# Designing a minibinder against a sugar fermentation stimulation protein homolog

The target is the sugar fermentation stimulation protein homolog of Rhodospirillum centenum, or possibly one domain of it: MRFPTPLIPATLVRRYKRFLADVLLPDGTAATAHVANSGTMLGIDAPGSPVWLSRSPNPARKLPYTLELVEADGTLVGCNTAHPNRIVAEAVAAGEIPALAGYATLRREVKYGRNSRIDLLLEDPVRGSAYVEVKNVHLRRQGRLAEFPDCVTSRGAKHLEELAAMVAAGHRAVMVYLVQRADCDTFRIAADIDPAYAAGLRVALDHGVEALVLGCALTPDGIGIDRTLRLSA

The starting binder is: NDDEEFEKFLKEAKDELKNITDEEKLFDKFKERLRKFMGFDDDDDDDDEEDEFVRFNAEQTFDELLELLQ

Co-folded model of the target and the binder:
């Protein structure tokens, strides 16, 4: 995924009201950016952090800036949770994810079940259907180990149950964890943060849901998938 | 921190919306309150990009409201 316009470097002042960030622009002026992240951003929200903003071309937008990247632990970290579905969809369409290759069509945000939307639906006359959910990952608390979630996620736990129901209906279901930082080579569920999600993933895996962990390369120009990470216990 | 303001917002939204049983109407009202919480209540709502952004945030947090309403 390429950013459509050059990102603007800034300094993080504070994150507040969950979806707002006060920043200092390069000319020293203050601005407020939208934060497209409903999690705690644990470990990537320190005041004074270097950040990168996108700017909306729409002049009527009250908040023209969106927080895209945070520099933490000497690396760029992607914090915009609106991007993972597009990042994965582009990589699948380019044939860059072997585990998700060989499907004739890809559709995004498709209704399934009673009142749910799947992030990606892969379909093929021979292979059948693959239901793919994508989770954003940016937590790193030790070493090179990425973790999900960074806070309790009842919505995430519901997605695991819905994926298991698709396997029971005879479809393929895949949980993708997209790691939006380059300084990790392994991944685990943060069972200390969300024990219910950790238990839910174990159950989903036992029912035939697949897990796939993908790592990103990140620059101010874009975010792309460049590796597979190991899911550790 | 920032979660204290949002937790207060959710509690107020729960109290104001507790009598709405239609989930679609509940979501629309929640989105309207979230829009005001984010500071957009004084402008004309002609920006589709702002609506998508508020809608995205509402979609990400609606289950937290539903848990409080149980």
């Amino acid at each position: 995924m390429r950013f459509p316009t050059p990102l603007i470097p800034a300094t993080l002042v504070r994150r507040y009201k969950r979806f707002l960030a006060d920043v200092l622009l390069p000319d020293g002026t203050a601005a407020t950016a939208h934060v497209a992240n409903s999690g705690t951003m644990l470990g990537i929200d320190a005041p004074g952090s270097p950040v990168w903003l996108s700017r909306s071309p729409n002049p009527a937008r009250k908040l023209p800036y969106t927080l895209e990247l945070v520099e933490a632990d000497g690396t760029l970290v992607g914090c915009n949770t609106a991007h993972p579905n597009r990042i994965v969809a582009e990589a699948v369409a380019a044939g860059e994810i072997p585990a998700l290759a060989g499907y004739a069509t890809l559709r995004r945000e498709v209704k399934y079940g009673r009142n749910s939307r799947i992030d990606l639906l892969l379909e093929d006359p021979v292979r059948g259907s693959a239901y793919v959910e994508v989770k954003n990952v940016h937590l790193r608390r030790q070493g090179r180990l990425a973790e999900f979630p960074d806070c309790v996620t009842s919505r995430g736990a519901k997605h695991l149950e819905e994926l298991a129901a698709m396997v029971a209906a005879g479809h393929r279901a895949v949980m993708v964890y997209l790691v939006q930082r380059a300084d990790c080579d392994t991944f685990r569920i943060a069972a200390d943060i969300d024990p219910a999600y950790a238990a839910g993933l174990r159950v989903a895996l036992d029912h035939g849901v697949e897990a796939l962990v993908l790592g990103c390369a990140l620059t101010p120009d874009g975010i792309g998938i460049d590796r597979t990470l190991r899911l550790s216990a | 921190n920032d979660d204290e303001e949002f937790e207060k917002f959710l509690k107020e939204a729960k109290d104001e919306l507790k009598n709405i049983t239609d989930e679609e109407k509940l979501f629309d009202k929640f989105k309207e309150r979230l829009r005001k919480f984010m500071g957009f209540d004084d402008d004309d709502d002609d920006d589709d990009e702002e609506d998508e952004f508020v809608r995205f945030n509402a979609e990400q947090t609606f289950d937290e409201l539903l848990e409080l309403l149980q």

Every structure and every effect on binding here comes from a computer's prediction of the interface, and none is measured.

1. Do the binder mutations E5Q, G39D and F56V weaken binding? Glu5 in helix 1 rests on target Lys17, loop residue Gly39 grazes target Lys62, and Phe56 in helix 3 covers target Ala36, Thr81 and Ala82. Yes, predicted binding weakens, so the starting design remains the parent. Gln5 keeps its contact and Asp39 gains a salt bridge to target Lys17, but Val56 scarcely reaches Ala82. Valine is probably too small for that patch.

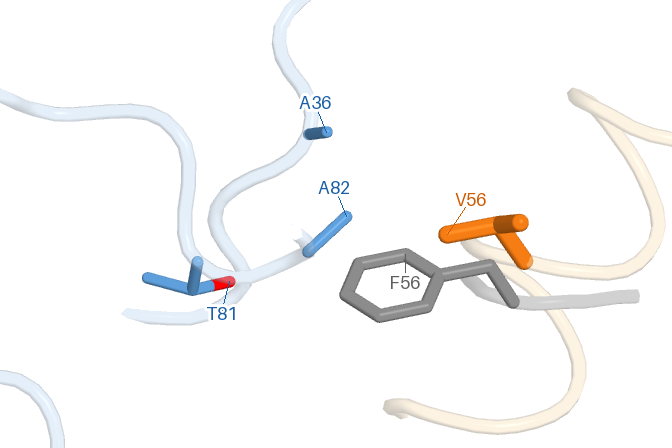
F56V beside target Ala36, Thr81 and Ala82, with the old side chain gray, the new one orange and target residues blue. Each close-up shows one of several predicted models, with close polar atoms joined by dashes; the text counts only contacts that most of the models share.

2. True or false: E5W, F53Q and N57I strengthen binding. Glu5 touches target Lys17, while Phe53 and Asn57 in helix 3 meet target His34 and Phe19, respectively. False; predicted binding is far weaker. The candidate cannot be placed reliably on the target, so no contacts explain the loss.

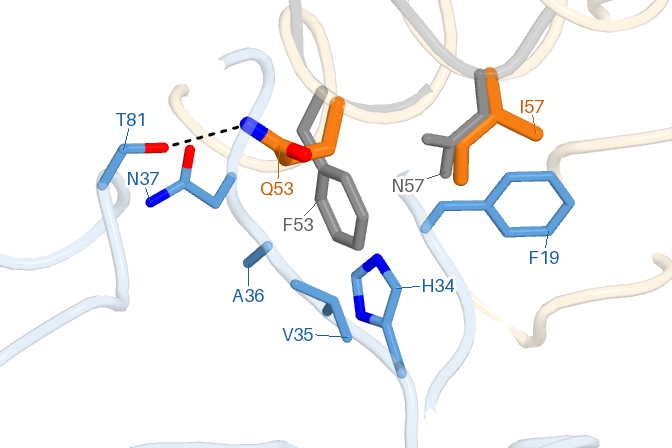
F53Q and N57I near target Phe19 and His34, with the old binder laid onto the new pose.

3. Up, down or flat: where does binding go with F37Y, E64R and E67D? Phe37 in helix 2 lies against target Lys17; in helix 3, Glu64 pairs with target Arg18 and Glu67 hydrogen-bonds to target Ser154. Up, by prediction, and this candidate becomes the parent. Tyr37 and Asp67 keep those partners, and Asp67 adds a bond to the backbone of target Arg155. Arg64 puts a like charge beside target Arg18, but binder Asp2 now forms a salt bridge there, which may compensate.

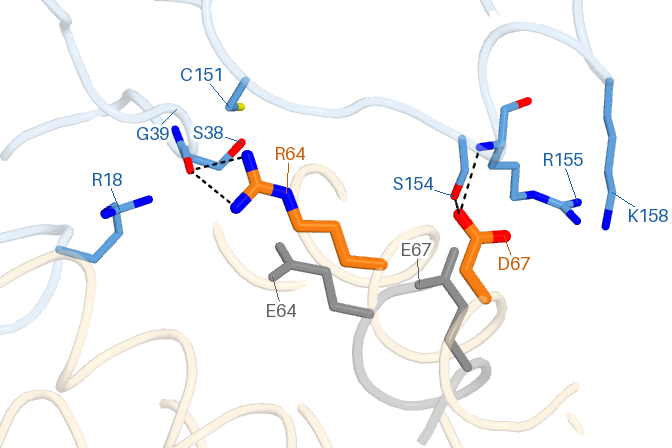
E67D and E64R with target Arg18, Ser154 and Arg155.

4. Does binding survive D2E and D67E intact? Asp2 in helix 1 engages target Tyr16, Lys17 and Arg18, and Asp67 bonds to target Ser154 and Arg155. No, computed binding weakens. Glu2 loses the backbone hydrogen bond to Lys17, and Glu67 touches Ser154 without its hydrogen bonds. The charges are unchanged, so the extra length probably spoils the geometry.

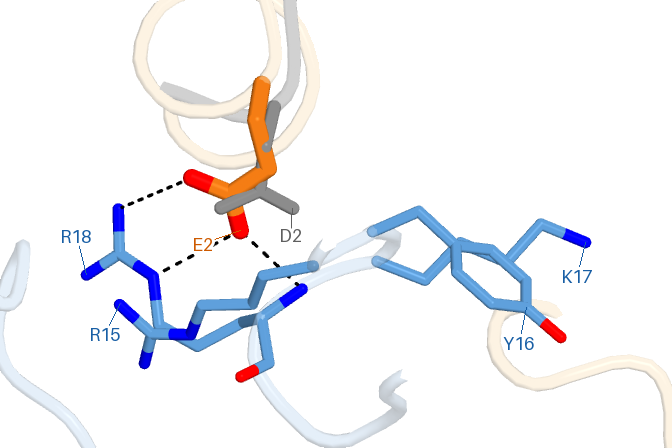
D2E beside target Tyr16, Lys17 and Arg18.

5. Do F6T, L34W and D67K weaken binding? Phe6 in helix 1 sits against target Arg18 and Phe19, Leu34 in helix 2 also meets Phe19, and Asp67 holds target Ser154 and Arg155. Yes, the predicted loss is large, and no trustworthy pose emerges. Disturbed packing around Phe19 or repulsion from Arg155 could be responsible, but both are guesses.

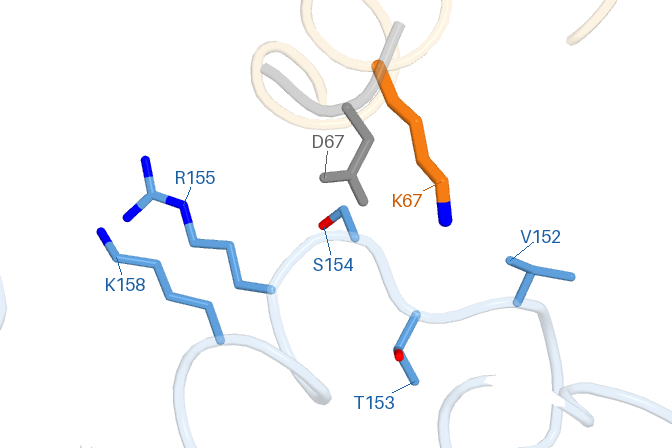
D67K near target Ser154, Arg155 and Lys158.

6. True or false: M38L and F53M strengthen binding. Met38 in helix 2 touches target Phe19, and Phe53 leans on target His34 and Arg61. False; modelled binding is essentially unchanged, and the parent stays. Leu38 adds target Leu20, while Met53 keeps His34 and trades Arg61 for target Leu63. Salt bridges come and go elsewhere, so gains and losses may cancel.

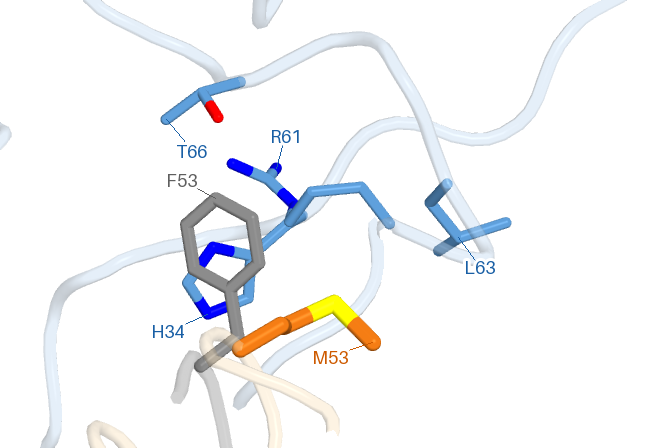
F53M among target His34, Arg61 and Leu63.

7. Do M38L and N57H send binding up, send it down or leave it flat? Both original residues touch target Phe19, and Asn57 also hydrogen-bonds to target His34. Far down, in the prediction. Leu38 again reaches target Leu20. His57 spreads onto target Ala36 and Asn37 but loses the His34 bond, and binder Asp2 loses its bonds to the target backbone. Since the previous candidate tolerates M38L, the bulkier histidine is the likelier cause.

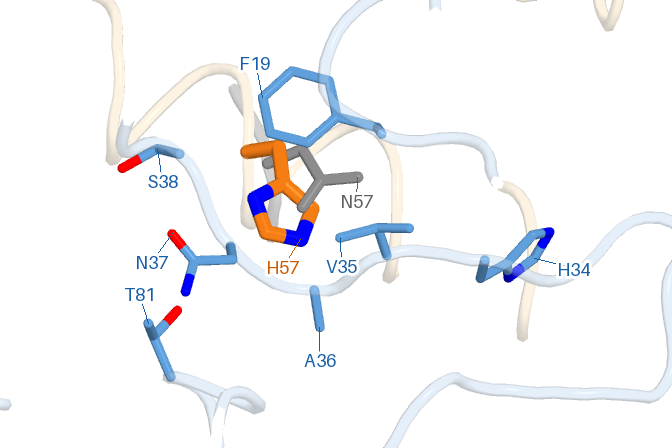
N57H beside target Phe19, His34, Ala36 and Asn37.

8. Does binding come through Y37I, D46E and N57F intact? Tyr37 rests on target Lys17, loop residue Asp46 brushes target Ala60, and Asn57 meets target Phe19 and His34. No, it is predicted to weaken greatly. The pose is too uncertain to read, though a pattern is forming: isoleucine, histidine and phenylalanine at binder position 57 all accompany large losses.

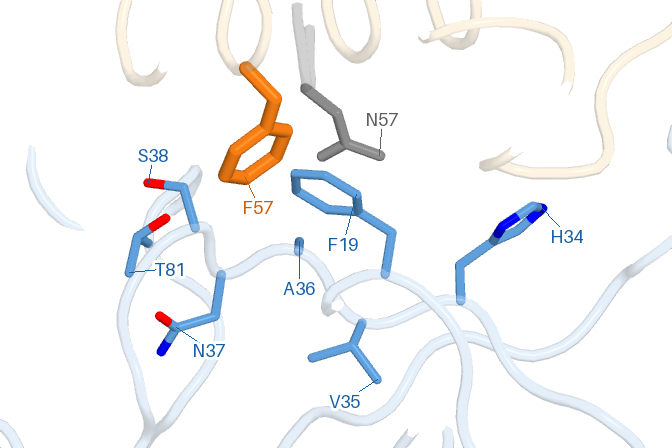
N57F near target Phe19, His34 and Ala36.

9. Do E50L and F53M, both in helix 3, weaken binding? Glu50 only skims target Lys62, and Phe53 contacts target His34 and Arg61. No, they strengthen predicted binding, giving a new parent. Leu50 settles against Lys62, and Met53 keeps both partners while adding target Leu63. Leucine may suit the hydrocarbon stem of lysine, and flexible methionine may fit its neighbors better, but neither mutation is tested alone.

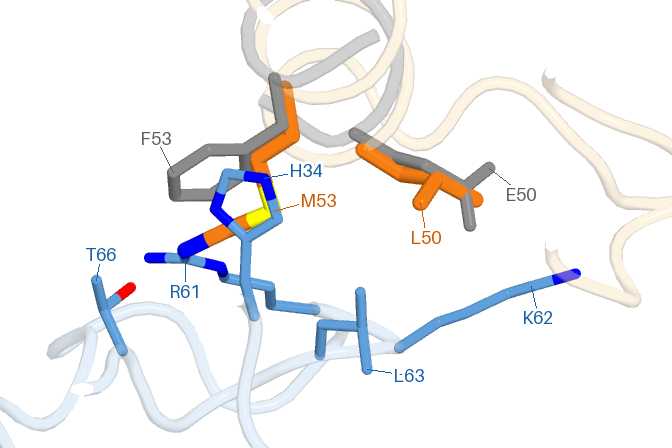
F53M and E50L with target His34, Arg61, Lys62 and Leu63.

10. True or false: D45F and L50V strengthen binding. Asp45 in the loop has no lasting partner, and Leu50 lies against target Lys62. False; computed binding hardly moves, and neither mutation is kept. Phe45 and Val50 both touch Lys62, but binder Glu49 loses its salt bridge to target Arg61, perhaps offsetting the added packing.

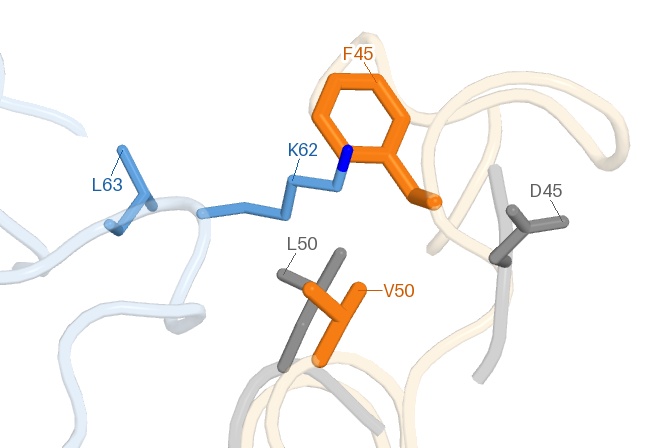
L50V and D45F beside target Lys62 and Leu63.

11. Up, down or flat: what do F40W, M53L and F56E do to binding? Loop residue Phe40 touches target Leu63, Met53 spans target His34, Arg61 and Leu63, and Phe56 covers target Ala36, Thr81 and Ala82. Down, as modelled. Trp40 adds target Lys62, but Leu53 lets go of Arg61 and Glu56 makes only glancing contacts. A charged group probably suits that largely nonpolar patch less well than a ring.

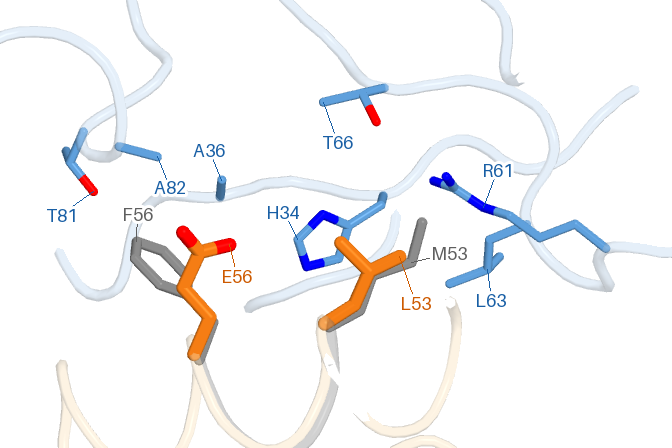
M53L and F56E with target His34, Ala36, Arg61 and Ala82.

12. Does binding survive F6W, Q60T and D63Y? Phe6 sits on target Arg18 and Phe19; in helix 3, Gln60 touches target Ser38 and bonds to target Thr81, and Asp63 pairs with target Arg155. Yes, predicted binding is about the same, and the parent stays. Trp6 keeps both partners, suggesting room for a larger ring. Thr60 merely grazes Ser38 and Tyr63 meets Arg155 without a salt bridge, losses that new packing elsewhere may balance.

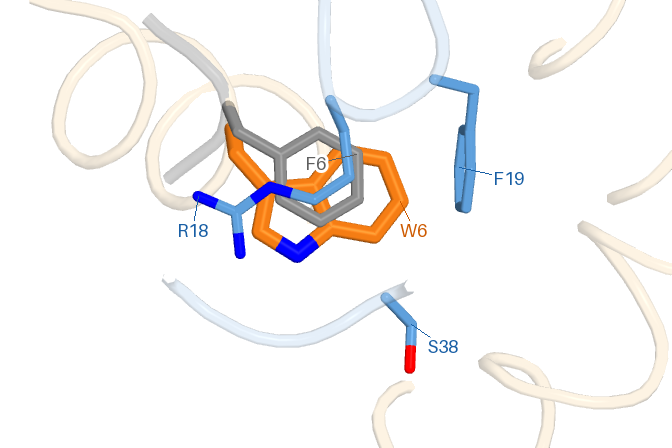
F6W beside target Arg18, Phe19 and Ser38.

13. Do K31F and M38L weaken binding? Lys31 in helix 2 makes no consistent contact, and in this parent Met38 touches target Phe19 and Leu20. Yes, the prediction is weaker. Phe31 finds no partner and Leu38 keeps the same ones, so the mutated sites explain little. The lost salt bridge between binder Glu49 and target Arg61 is a doubtful cause, since candidate 10 tolerates that loss.

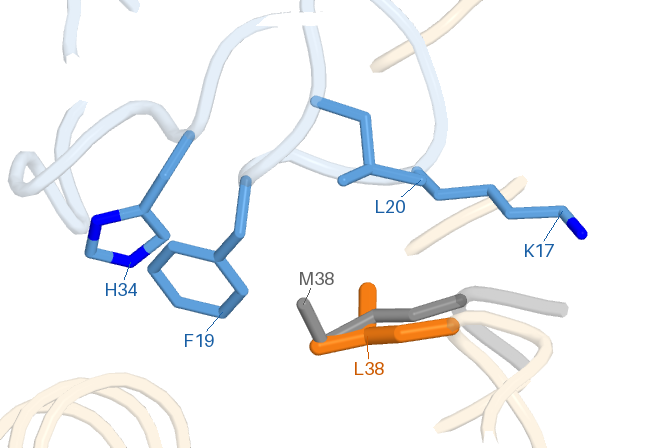
M38L beside target Phe19 and Leu20.

14. True or false: E7Q, M38L and N57D strengthen binding. Glu7 in helix 1 has no regular partner, Met38 meets target Phe19 and Leu20, and Asn57 lies against target Phe19 and His34. False; expected binding is essentially unchanged, and the candidate is set aside. Gln7 stays free, Leu38 keeps its partners, and Asp57 preserves both the packing and the His34 hydrogen bond. Aspartate is probably tolerated because it so closely matches asparagine in shape.

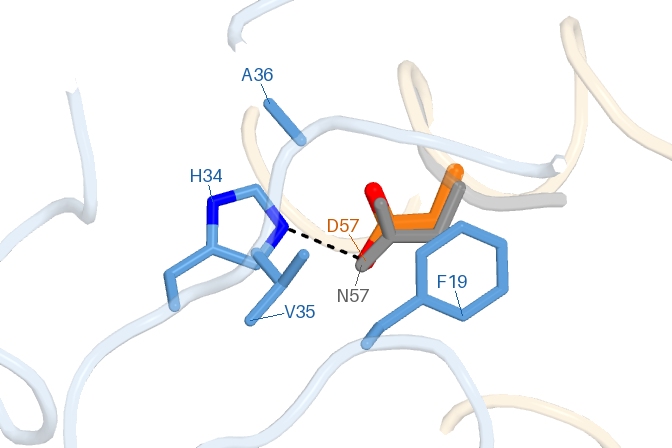
N57D with target Phe19 and His34.

15. Is binding up, down or flat with E12K, K36S and M38L? Neither Glu12 in helix 1 nor Lys36 in helix 2 holds the target, while Met38 rests on target Phe19 and Leu20. Down, by computation. The mutated positions gain and lose no partners, but binder Phe40 leaves target Leu63 and binder Asn57 packs less closely with target His34. The cause is unclear, though no candidate carrying M38L has improved on its parent.

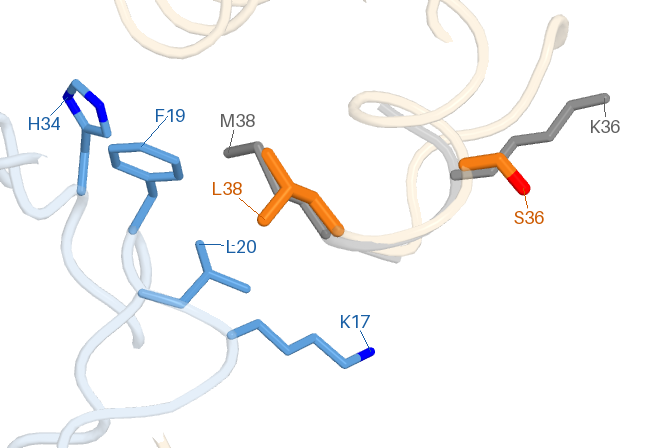
M38L and K36S near target Lys17, Phe19 and Leu20.

16. Does binding stay intact through N57D, T61V and R64Q, all in helix 3? Asn57 engages target Phe19 and His34, Thr61 brushes target Phe19 and Ser38, and Arg64 sits near target Arg18. Yes, modelled binding holds about level, and the parent stays. Asp57 keeps its contacts, Val61 packs more closely, and Gln64 removes the like charge. These apparent gains may be offset as binder Glu49 and Met53 lose interactions with target Arg61.

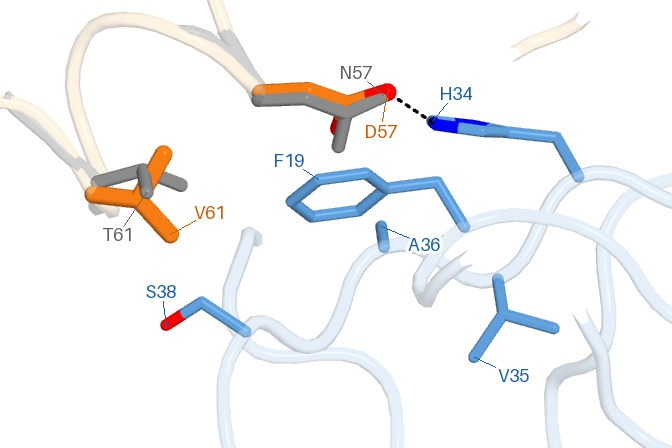
N57D and T61V beside target Phe19, His34 and Ser38.

17. Do D41G, D51K and E59R weaken binding? Asp41 is in the loop, Asp51 and Glu59 are in helix 3, and none touches the target steadily. No, predicted binding improves slightly, and this candidate becomes the parent. The new residues make no lasting contact either, though binder Glu49 gains a hydrogen bond to target Asn58. Any benefit is probably indirect, perhaps from less repulsion within a very acidic stretch of the binder.

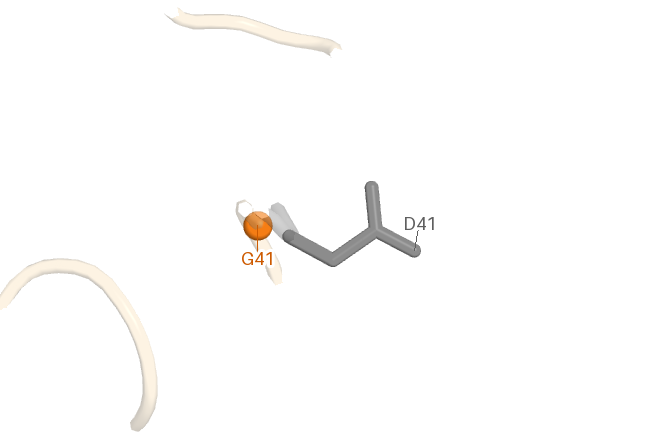
D41G, with no target residue close enough to be drawn.

18. True or false: D3T and Y37D strengthen binding. Asp3 in helix 1 forms a salt bridge with target Arg18 and touches target Thr40, and Tyr37 lies along target Lys17. False; predicted binding gets weaker. Thr3 hardly reaches either partner, and Asp37 replaces the ring's packing with a backbone hydrogen bond to Lys17. Losing the salt bridge, the ring or both probably outweighs binder Asp2's new pairing with target Arg15.

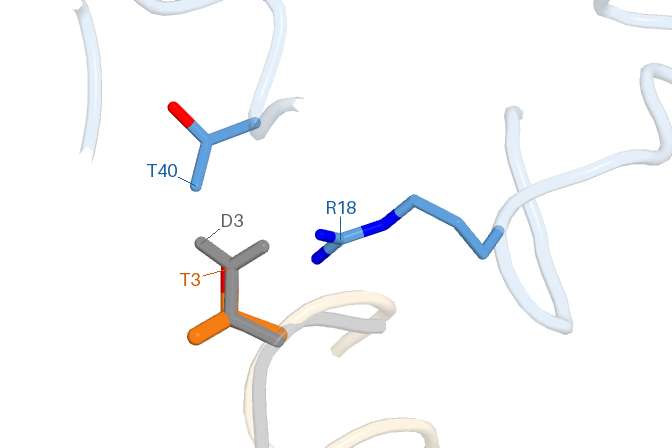
D3T beside target Arg18 and Thr40.

The best design overall is candidate 17, which carries F37Y, D41G, E50L, D51K, F53M, E59R, E64R and E67D. Its interface is modelled with confidence, and it is predicted to bind far better than the starting design.

Its sequence is: NDDEEFEKFLKEAKDELKNITDEEKLFDKFKERLRKYMGFGDDDDDDDELKEMVRFNARQTFDRLLDLLQ

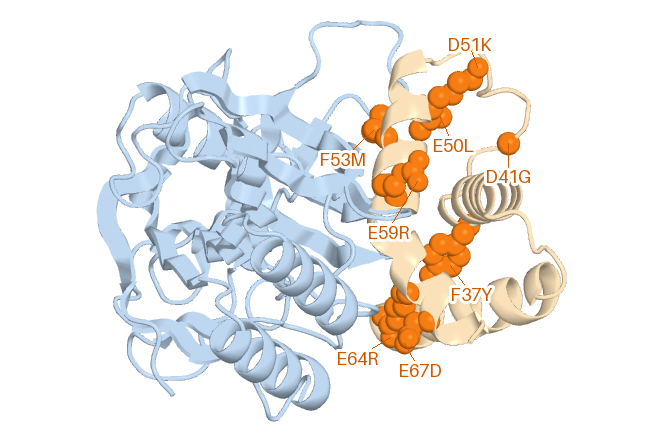
The whole final complex, with the target pale blue, the binder pale orange and side chains that differ from the start as orange spheres.

So what does this target want from a binder? Because the mutations come in groups, the lessons for single positions are inferences. The predictions favor a nonpolar center, with binder Phe6, Leu34 and Met38 around target Phe19, and binder Phe56 over target Ala36, Thr81 and Ala82. They also favor binder Met53 against target His34, Arg61 and Leu63 when it comes with Leu50, although that leucine makes no firm contact in the final model. Binder position 57 appears to need a small polar side chain, asparagine or aspartate, that can hydrogen-bond to target His34.

Around that center the target is rich in positive charge. There the predictions favor aspartates at binder positions 2 and 3 for target Arg18, an acidic binder loop beside target Lys62, a short acid at position 67 by target Ser154, and an aromatic ring at position 37 along target Lys17. They disfavor candidates that put a bulky or nonpolar residue at 57, remove the ring at 37 or 56, or lengthen the acids at 2 and 67, and they give no reason to prefer leucine to methionine at 38.